Client: What surface does this antibody Fv cover on its target, a pentraxin family member from Pocillopora?

Target sequence: MPFQLFLLGYLLVFPAPRSIENYAMKYPAIPSDLSQLSLCFFVKVVTDQKLQSIFSYAKLDENDIYAESSPTETALGINDKHGSFNASVYDGAWHHLCFTWENTYGELRLYKNGQFEGQHMGFEVGYTVRSGGHLVLGQDQDTVGGGFELENTLNSQLAEVNMWDRVLSEKEIAAQYTNCRIPSGSVVTWSEFKTLTHGSVIVKH

Starting Fv: VH: EVQLQQSGPELVKPGASVKISCKASGYDFDYYNINWVKQSHGKNLEWIGLIDLSYGSTRYNQKFKGKATLTVDKSSRTAYMELLSLTSEDSAVYYCARRWHHNRYLDVWGAGTTVTVSS VL: DIQMTQTTSSLSASLGDRVTISCRASQDINNKLHWYQQKPDGTVNLLIFYADDLESGVPSRFSGSGSGTDYSLTISNLEQEDIATYFCQQYRNGIFTFGGGTKLEIK

The predicted pose of the binder on its target:
Amino acid sequence: MPFQLFLLGYLLVFPAPRSIENYAMKYPAIPSDLSQLSLCFFVKVVTDQKLQSIFSYAKLDENDIYAESSPTETALGINDKHGSFNASVYDGAWHHLCFTWENTYGELRLYKNGQFEGQHMGFEVGYTVRSGGHLVLGQDQDTVGGGFELENTLNSQLAEVNMWDRVLSEKEIAAQYTNCRIPSGSVVTWSEFKTLTHGSVIVKH
Amino acid sequence: EVQLQQSGPELVKPGASVKISCKASGYDFDYYNINWVKQSHGKNLEWIGLIDLSYGSTRYNQKFKGKATLTVDKSSRTAYMELLSLTSEDSAVYYCARRWHHNRYLDVWGAGTTVTVSS
Amino acid sequence: DIQMTQTTSSLSASLGDRVTISCRASQDINNKLHWYQQKPDGTVNLLIFYADDLESGVPSRFSGSGSGTDYSLTISNLEQEDIATYFCQQYRNGIFTFGGGTKLEIK
């Protein structure tokens, strides 16, 4: 049901074959330092069973933030620390994923299709994500603003990538999955990426 | 039971080349690369480069471009390093070590391969 | 390239002692500092990653500390098996660099 709502906006197709030329990039990104975040998106893995490198952000280090999925797990990384969850999106259907994190208690949460999947406590307590870095969809970054490697790419469809500088409530997250209107992110807004694509990435309406 | 099994010692003449191996087992290769490290005189460690076992993608320390060539045989899960135009300065112990693609460190090391270049 | 300096190349201590080995980076490495133990037979083991995280299976008498450019490895209550050379390492912008090593001997 929820995935049909994307057809009123746009999505990005990261086609086969995998390529380090296929990405969307915003620089500078994230207008203020973050002590909290929520990162949400819709993804459809249809073409292979390899790692999907969805989102990366680098300012001070190559792995300031990353989001990825494999056939057995979905993960958010912050400051080179990996927060994994036993959640798969590799069934050929659209899935909604939301991560939330705050640096006071280090609570990192994942929600899949509006439902809580799990949490980590003590995750990067006291860390602050620095503003003004390079934000990339479809590639991991091994150097700030670059260092793309073929094994760390995306071969999937992606929609409604949004980020907020706060922890969204469970009610807000569930509503994203069930509603026709996905709220724009306060820090990263999906509408910006339509014109920021490179390579063979397809903007599909 | 992650294992990196390296080939045995090599005694070679100056000007020749040598190819040494590192066979990986006991883990899922899709998320790791194999790194090569040179140790000169039992002291100095230098990173040579890395290779991904799934795609064969490489990255080299600039110092070793033209000296070392990294390849992989995916079916045998074996990484190879070929050293070209050997001199006495290439006499060293060469380690392979794995790195999870997000880590900044090498978590499992092979036993090392001694290469001795002598006339 | 970021240079890693271990100014003490060798160090002698008695069994049961507390020993501290230092490592300095030429610029801030944001706690991305790792420690390895190389046994006399050449076996290399990861001890500590990200300055102070202890690798699984490593005895609790090993600990790491530091920030910015200055980092330390501490071995409390030295044992005979701790005879080894200890290396620090950083990785930034796709490049690994290692310290020159500190050889630990028991008196």

Consultant: It covers loops and a few strand residues, with many acidic side chains, including Asp61, Glu62, Asp80, Asp142, Glu149 and Glu151, alongside Lys50, Lys81, Leu51 and Tyr66. Numbering is sequential along each chain, without an antibody scheme. All structures and binding effects here are computed estimates that experiments would have to confirm. Each variant is compared with the template, the best design so far.

Client: What does heavy-chain S54D do? This CDR-H2 serine only grazes target Lys50.

Consultant: It is predicted to be advantageous and enters the template. Asp54 forms a salt bridge with Lys50, the likely source of the gain, and heavy-chain Ser57 picks up a hydrogen bond to target Glu151.

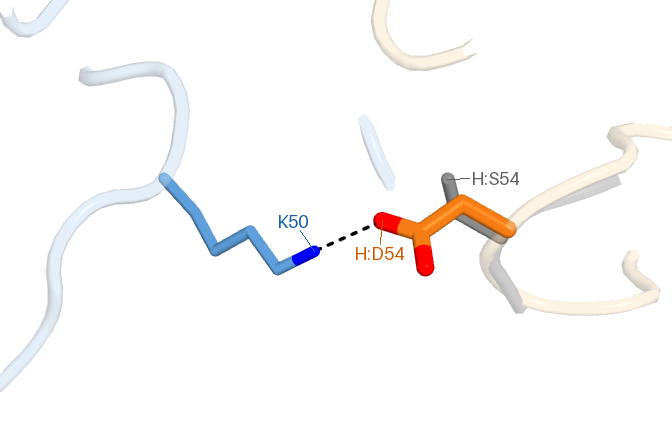
Heavy-chain S54D beside target Lys50, with the old side chain gray, the new one orange and target residues blue. The close-ups each come from a single predicted structure, whose polar contacts are dashed; the description keeps to bonds found in a majority of the models.

Client: And light-chain D53E, in CDR-L2, where aspartate pairs with target Lys81?

Consultant: It is predicted to be tolerated, with no clear gain, so the template stays. The longer glutamate keeps the salt bridge, which probably explains the similar result despite some lost packing elsewhere.

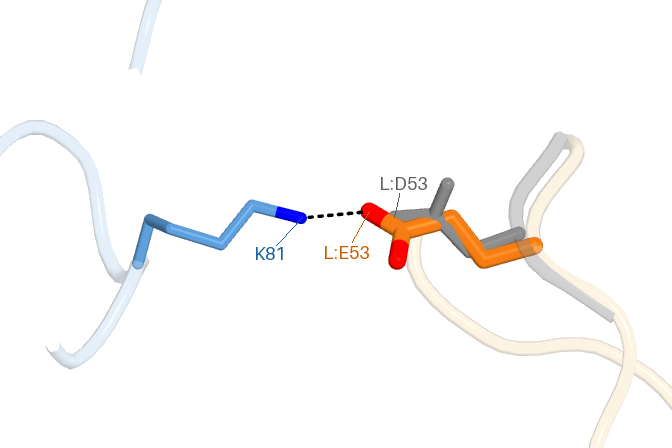
Light-chain D53E beside target Lys81.

Client: What about heavy-chain Y31F, Y55L, S57K and W100Y together? Tyr31 rests on target Leu51 and Ser70, Tyr55 on Arg18, Leu150 and Glu151, and Trp100 on His82; Ser57 hydrogen-bonds to Glu151.

Consultant: The set is predicted to be severely damaging. The Fv cannot be placed reliably, so contacts cannot explain the loss or single out a mutation.

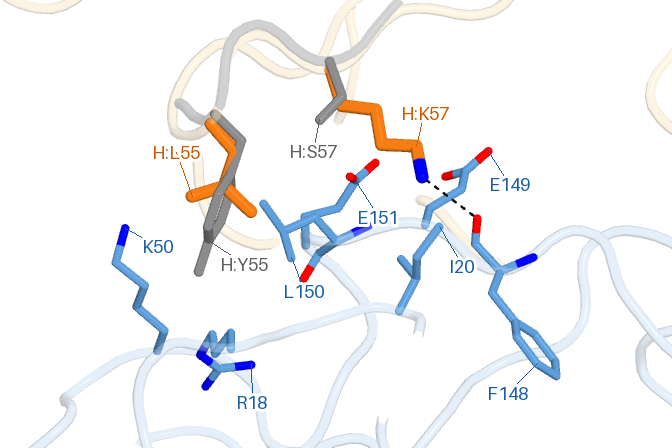
Heavy-chain Y55L and S57K near target Arg18, Leu150 and Glu151.

Client: How does light-chain Y91R fare? This CDR-L3 tyrosine just brushes target Glu62.

Consultant: It is predicted to be tolerated and is not adopted. Arginine forms salt bridges with target Glu62 and Asp142, but the cost of drawing charges out of water may offset them.

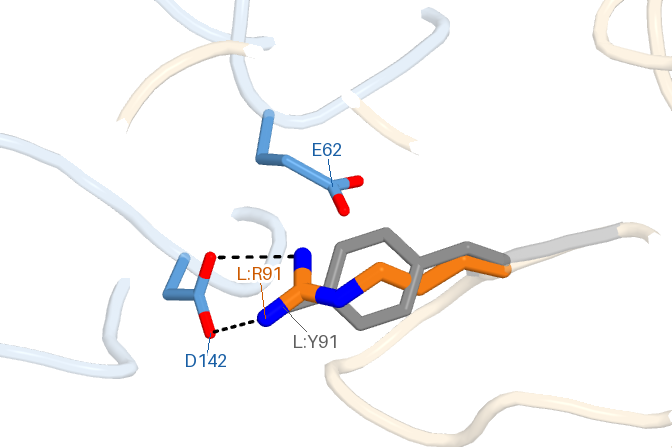
Light-chain Y91R with target Glu62 and Asp142.

Client: Take heavy-chain Y55N and R59G with light-chain D53F and R92Y. Tyr55 lies against target Arg18, Leu150 and Glu151; Arg59 pairs with target Asp142 and Glu149, Asp53 with Lys81, and Arg92 with Asp61.

Consultant: This is predicted to be severely damaging. No dependable bound structure emerges. Removing charge pairs along with aromatic packing is a plausible cause, though individual effects are unknown.

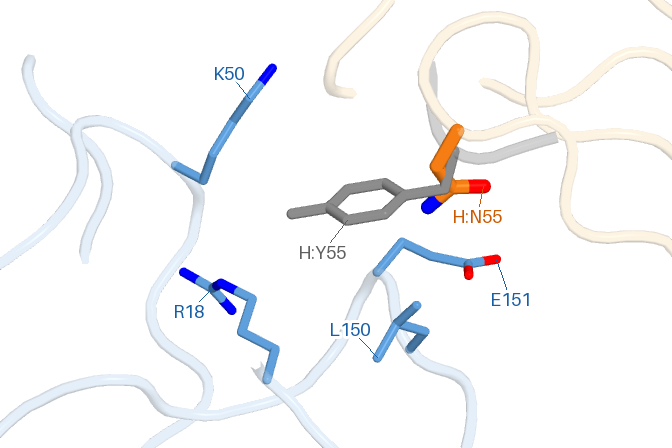
Heavy-chain Y55N, laid onto the earlier design's pose, near target Arg18, Leu150 and Glu151.

Client: What of heavy-chain N33K and H102K with light-chain D53E and Y91R? Asn33, in CDR-H1, lacks a stable contact. His102, in CDR-H3, touches target Asn63, Tyr66 and Glu68. Asp53 pairs with target Lys81, and Tyr91 grazes Glu62.

Consultant: The combination is predicted to be advantageous, and all four mutations join the template. Lys33 forms salt bridges with target Glu149 and Glu151. Lys102 keeps the Asn63 and Tyr66 contacts and trades Glu68 for a salt bridge with Asp140, while heavy-chain His101 moves its hydrogen bond from target Asn152 to Glu68. Glu53 pairs with Lys81, and Arg91 with Asp142. Added positive charge probably suits these acidic loops. Each light-chain mutation is neutral alone, which hints at the lysines, but neither lysine is tested separately.

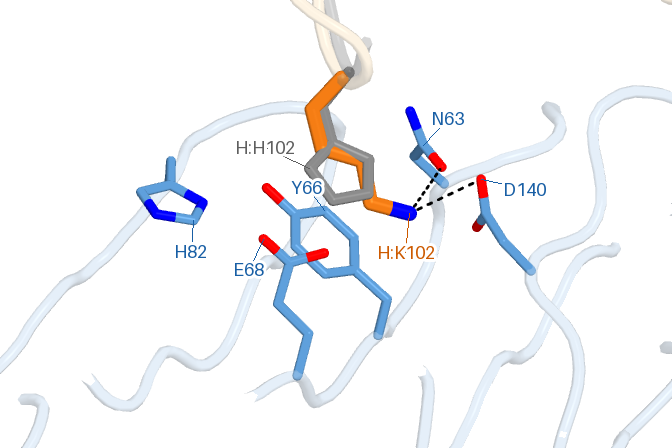
Heavy-chain H102K among target Asn63, Tyr66, Glu68 and Asp140.

Client: And heavy-chain Y31R, replacing the CDR-H1 ring that rests on target Leu51 and Ser70?

Consultant: It is predicted to be tolerated, leaving the template unchanged. Arginine still lies against Leu51 and reaches target Glu73, so a salt bridge may compensate for the lost Ser70 contact.

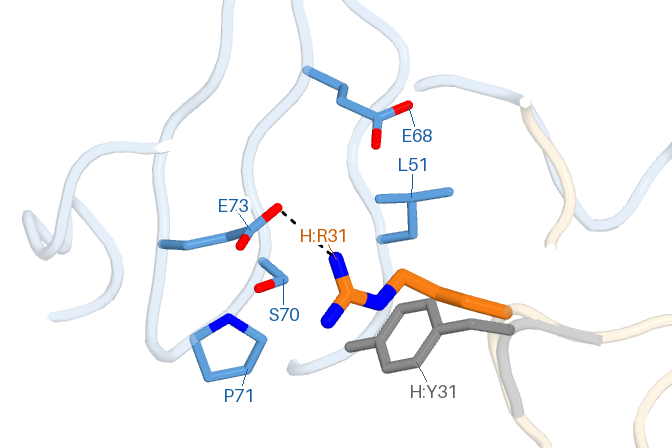
Heavy-chain Y31R near target Leu51, Ser70 and Glu73.

Client: What about heavy-chain D52Y? This CDR-H2 aspartate presses against target Glu151, another negative charge.

Consultant: The predicted effect is neutral, so Asp52 stays. Tyrosine contacts target Glu149 and Glu151 and hydrogen-bonds to Asn152, but heavy-chain Lys33 exchanges Glu151 for Asp142. Gains and losses may cancel.

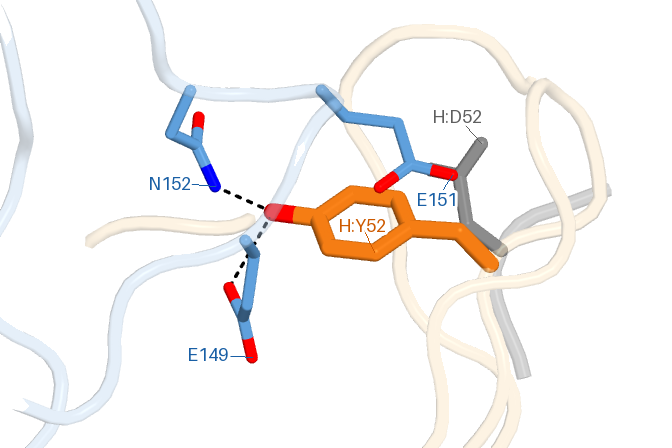
Heavy-chain D52Y with target Glu149, Glu151 and Asn152.

Client: Consider heavy-chain S57D with light-chain N30Q, K32D and G94N. Ser57 hydrogen-bonds to target Glu151, and Asn30 to Asn79. Lys32 engages target Asp61, Asn79 and Asp80, while the Gly94 backbone bonds to Glu62 and Asp142.

Consultant: Together they are predicted to be severely damaging. There is no trustworthy pose to inspect, but new aspartates facing acidic target residues would plausibly be repelled.

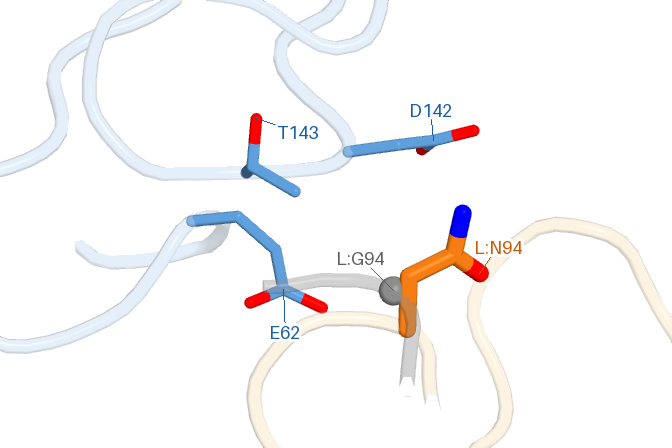
Light-chain G94N near target Glu62, Asp142 and Thr143.

Client: How about light-chain E53Y, where glutamate pairs with target Lys81?

Consultant: Tyrosine is predicted to be tolerated, without displacing the template. Its ring lies against Lys81, suggesting that packing can stand in for this salt bridge.

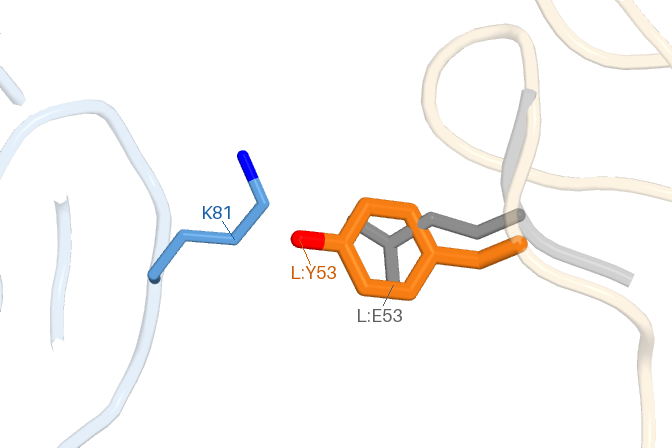
Light-chain E53Y beside target Lys81.

Client: And light-chain Y50H? That CDR-L2 tyrosine leans on target Asp80 and Lys81.

Consultant: This is also predicted to be tolerated and is not kept. Histidine retains the Asp80 contact, and light-chain Arg92 gains a hydrogen bond to the target Leu60 backbone. A smaller ring seems sufficient.

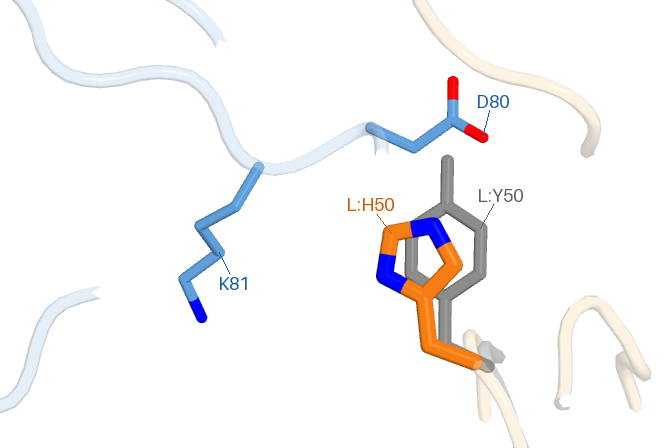
Light-chain Y50H with target Asp80 and Lys81.

Client: What does heavy-chain D52N do, given the aspartate's closeness to target Glu151?

Consultant: It is predicted to be neutral, so the template holds. Asparagine keeps the packing without the charge, and heavy-chain Arg59 gains a hydrogen bond to the target Gly147 backbone. As with D52Y, the result suggests this repulsion costs little.

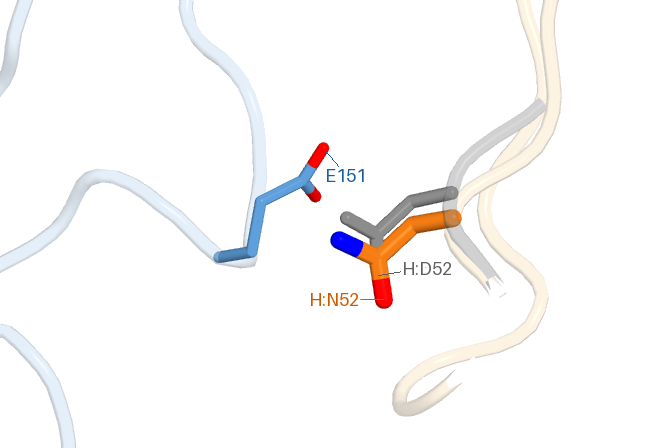
Heavy-chain D52N beside target Glu151.

Client: And heavy-chain D54Y, at the salt bridge with target Lys50?

Consultant: The swap is predicted to be tolerated, and Asp54 remains. Tyrosine packs against Lys50, apparently another workable way to engage lysine's long side chain.

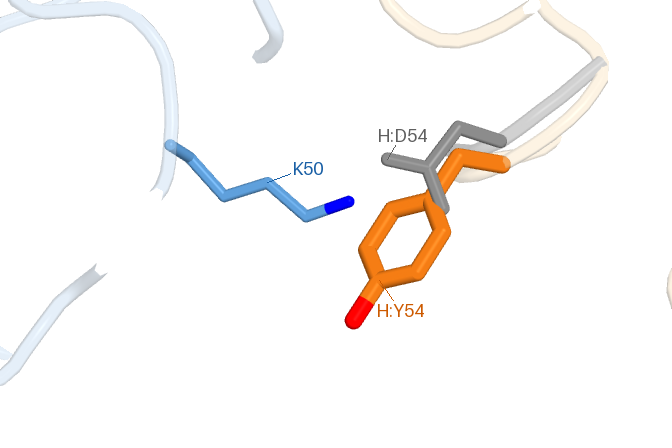
Heavy-chain D54Y beside target Lys50.

Client: What about heavy-chain F29L, D54T and K102H with light-chain N31G? Phe29 and Asn31 have no lasting target contacts. Asp54 pairs with target Lys50, and Lys102 meets Asn63, Tyr66 and Asp140.

Consultant: The group is predicted to be tolerated but is not carried forward. Leu29 and Gly31 remain out of steady contact, Thr54 only skims Lys50 and Glu151, and His102 touches Tyr66 and hydrogen-bonds to Glu68. New contacts from heavy-chain Tyr31 may offset the lost salt bridges, neither of which appears indispensable.

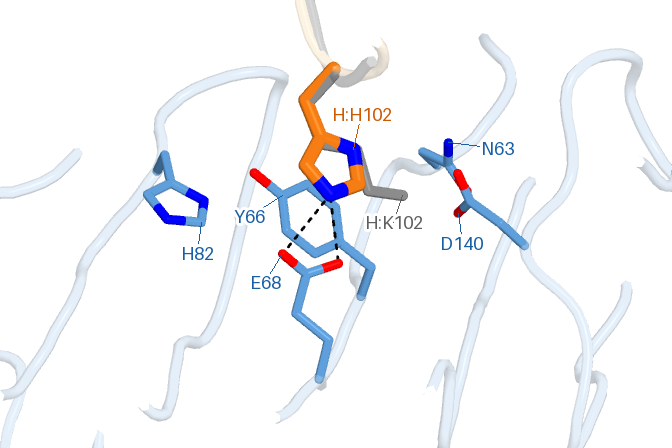
Heavy-chain K102H among target Asn63, Tyr66, Glu68 and Asp140.

Client: Take heavy-chain D30N, Y31A and L50F with light-chain G94L. Asp30 grazes target Lys50, Leu50 grazes Glu149, and Tyr31 rests on Leu51 and Ser70. Gly94, in CDR-L3, makes backbone hydrogen bonds to target Glu62 and Asp142.

Consultant: This variant is predicted to be damaging. Asn30 and Ala31 make no stable contact, while Phe50 meets Glu149. Leu94 lies against target Asp142 and Thr143 without glycine's hydrogen bonds, and heavy-chain Arg59 and light-chain Arg91 lose their bridges to Asp142. Bulk may disturb that polar network, though losing the Tyr31 ring could also matter.

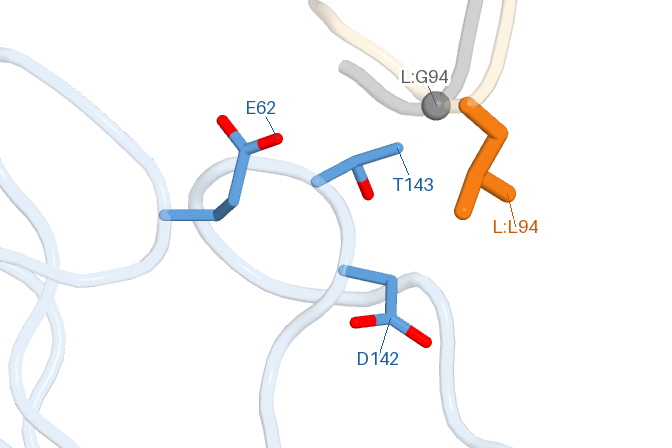
Light-chain G94L near target Glu62, Asp142 and Thr143.

Client: What of heavy-chain D52G and W100F with light-chain K32E and R91L? Asp52 touches target Glu151, and Trp100 touches His82. Lys32, in CDR-L1, engages target Asp61, Asn79 and Asp80; Arg91 pairs with Asp142.

Consultant: These are predicted to be severely damaging. Gly52 hardly reaches Glu151, and Phe100 keeps His82. Glu32 puts negative charge beside Asp80, and Leu91 has no steady partner. Lost salt bridges and added repulsion are the likely causes, though no mutation is isolated.

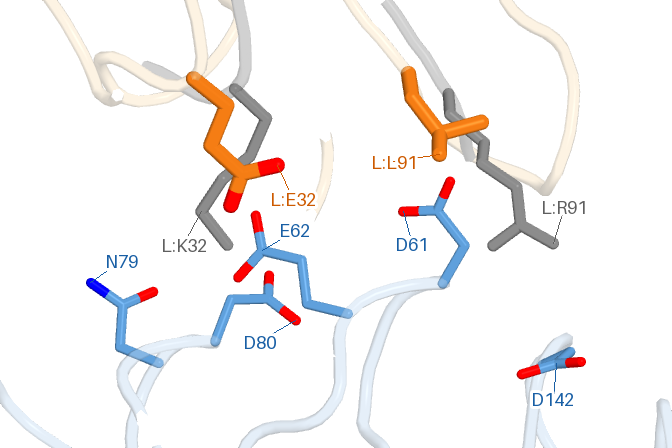
Light-chain K32E and R91L near target Asp61, Asp80 and Asp142.

Client: And heavy-chain S57Y, where the CDR-H2 serine hydrogen-bonds to target Glu151?

Consultant: It is predicted to be damaging. Tyrosine rests on target Glu149 instead, and that packing apparently cannot replace the small residue's hydrogen bond.

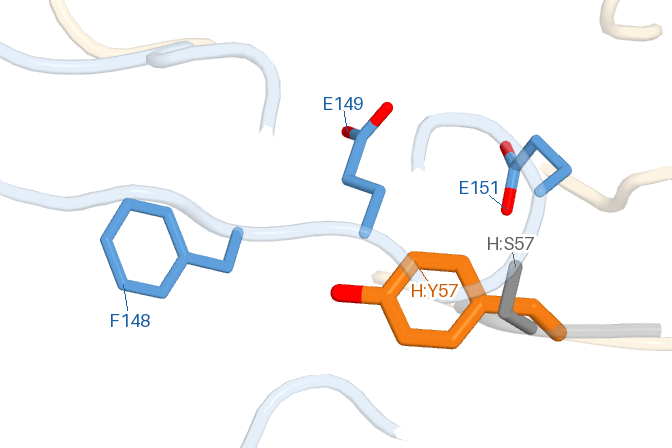
Heavy-chain S57Y near target Phe148, Glu149 and Glu151.

Client: Which design comes out best overall?

Consultant: The predictions favor the one carrying heavy-chain N33K, S54D and H102K with light-chain D53E and Y91R.

Final Fv: VH: EVQLQQSGPELVKPGASVKISCKASGYDFDYYKINWVKQSHGKNLEWIGLIDLDYGSTRYNQKFKGKATLTVDKSSRTAYMELLSLTSEDSAVYYCARRWHKNRYLDVWGAGTTVTVSS VL: DIQMTQTTSSLSASLGDRVTISCRASQDINNKLHWYQQKPDGTVNLLIFYADELESGVPSRFSGSGSGTDYSLTISNLEQEDIATYFCQQRRNGIFTFGGGTKLEIK

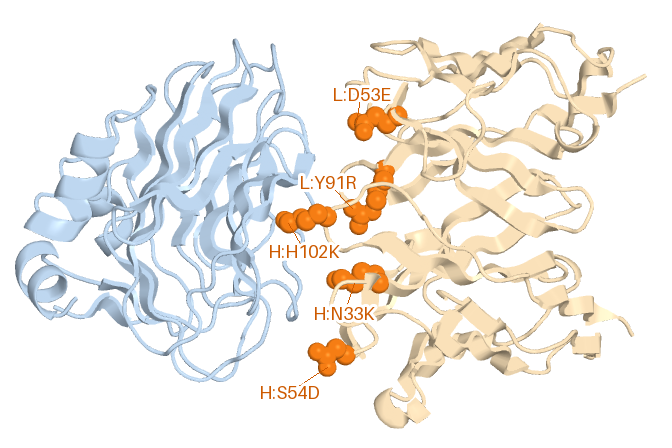
The final complex, with the target pale blue, the binder pale orange and side chains that differ from the start as orange spheres.

Client: So what does this target want from a binder?

Consultant: The predictions favor positive side chains facing its acidic loops. Heavy-chain Lys33 meets target Glu149 and Glu151, Arg59 meets Asp142, and Arg104 meets Glu62 and Asp80. Light-chain Lys32 meets target Asp61 and Asp80, Arg91 meets Asp142, and Arg92 meets Asp61. Heavy-chain Lys102 reaches target Asp140, although histidine also serves in one combination. An extra salt bridge does not guarantee a gain.

Heavy-chain Tyr31, Tyr55 and Trp100 supply aromatic packing, with arginine acceptable at 31. Opposite the target's lysines, heavy-chain 54 and light-chain 53 accept either an acid or tyrosine. Heavy-chain 52 and light-chain 50 also allow some variation.

The predictions favor keeping a small hydrogen-bonding residue at heavy-chain 57. Less certainly, because the evidence comes from combined mutations, they favor keeping heavy-chain Tyr55 and avoiding both an acid at light-chain 32 and a bulkier replacement for light-chain Gly94.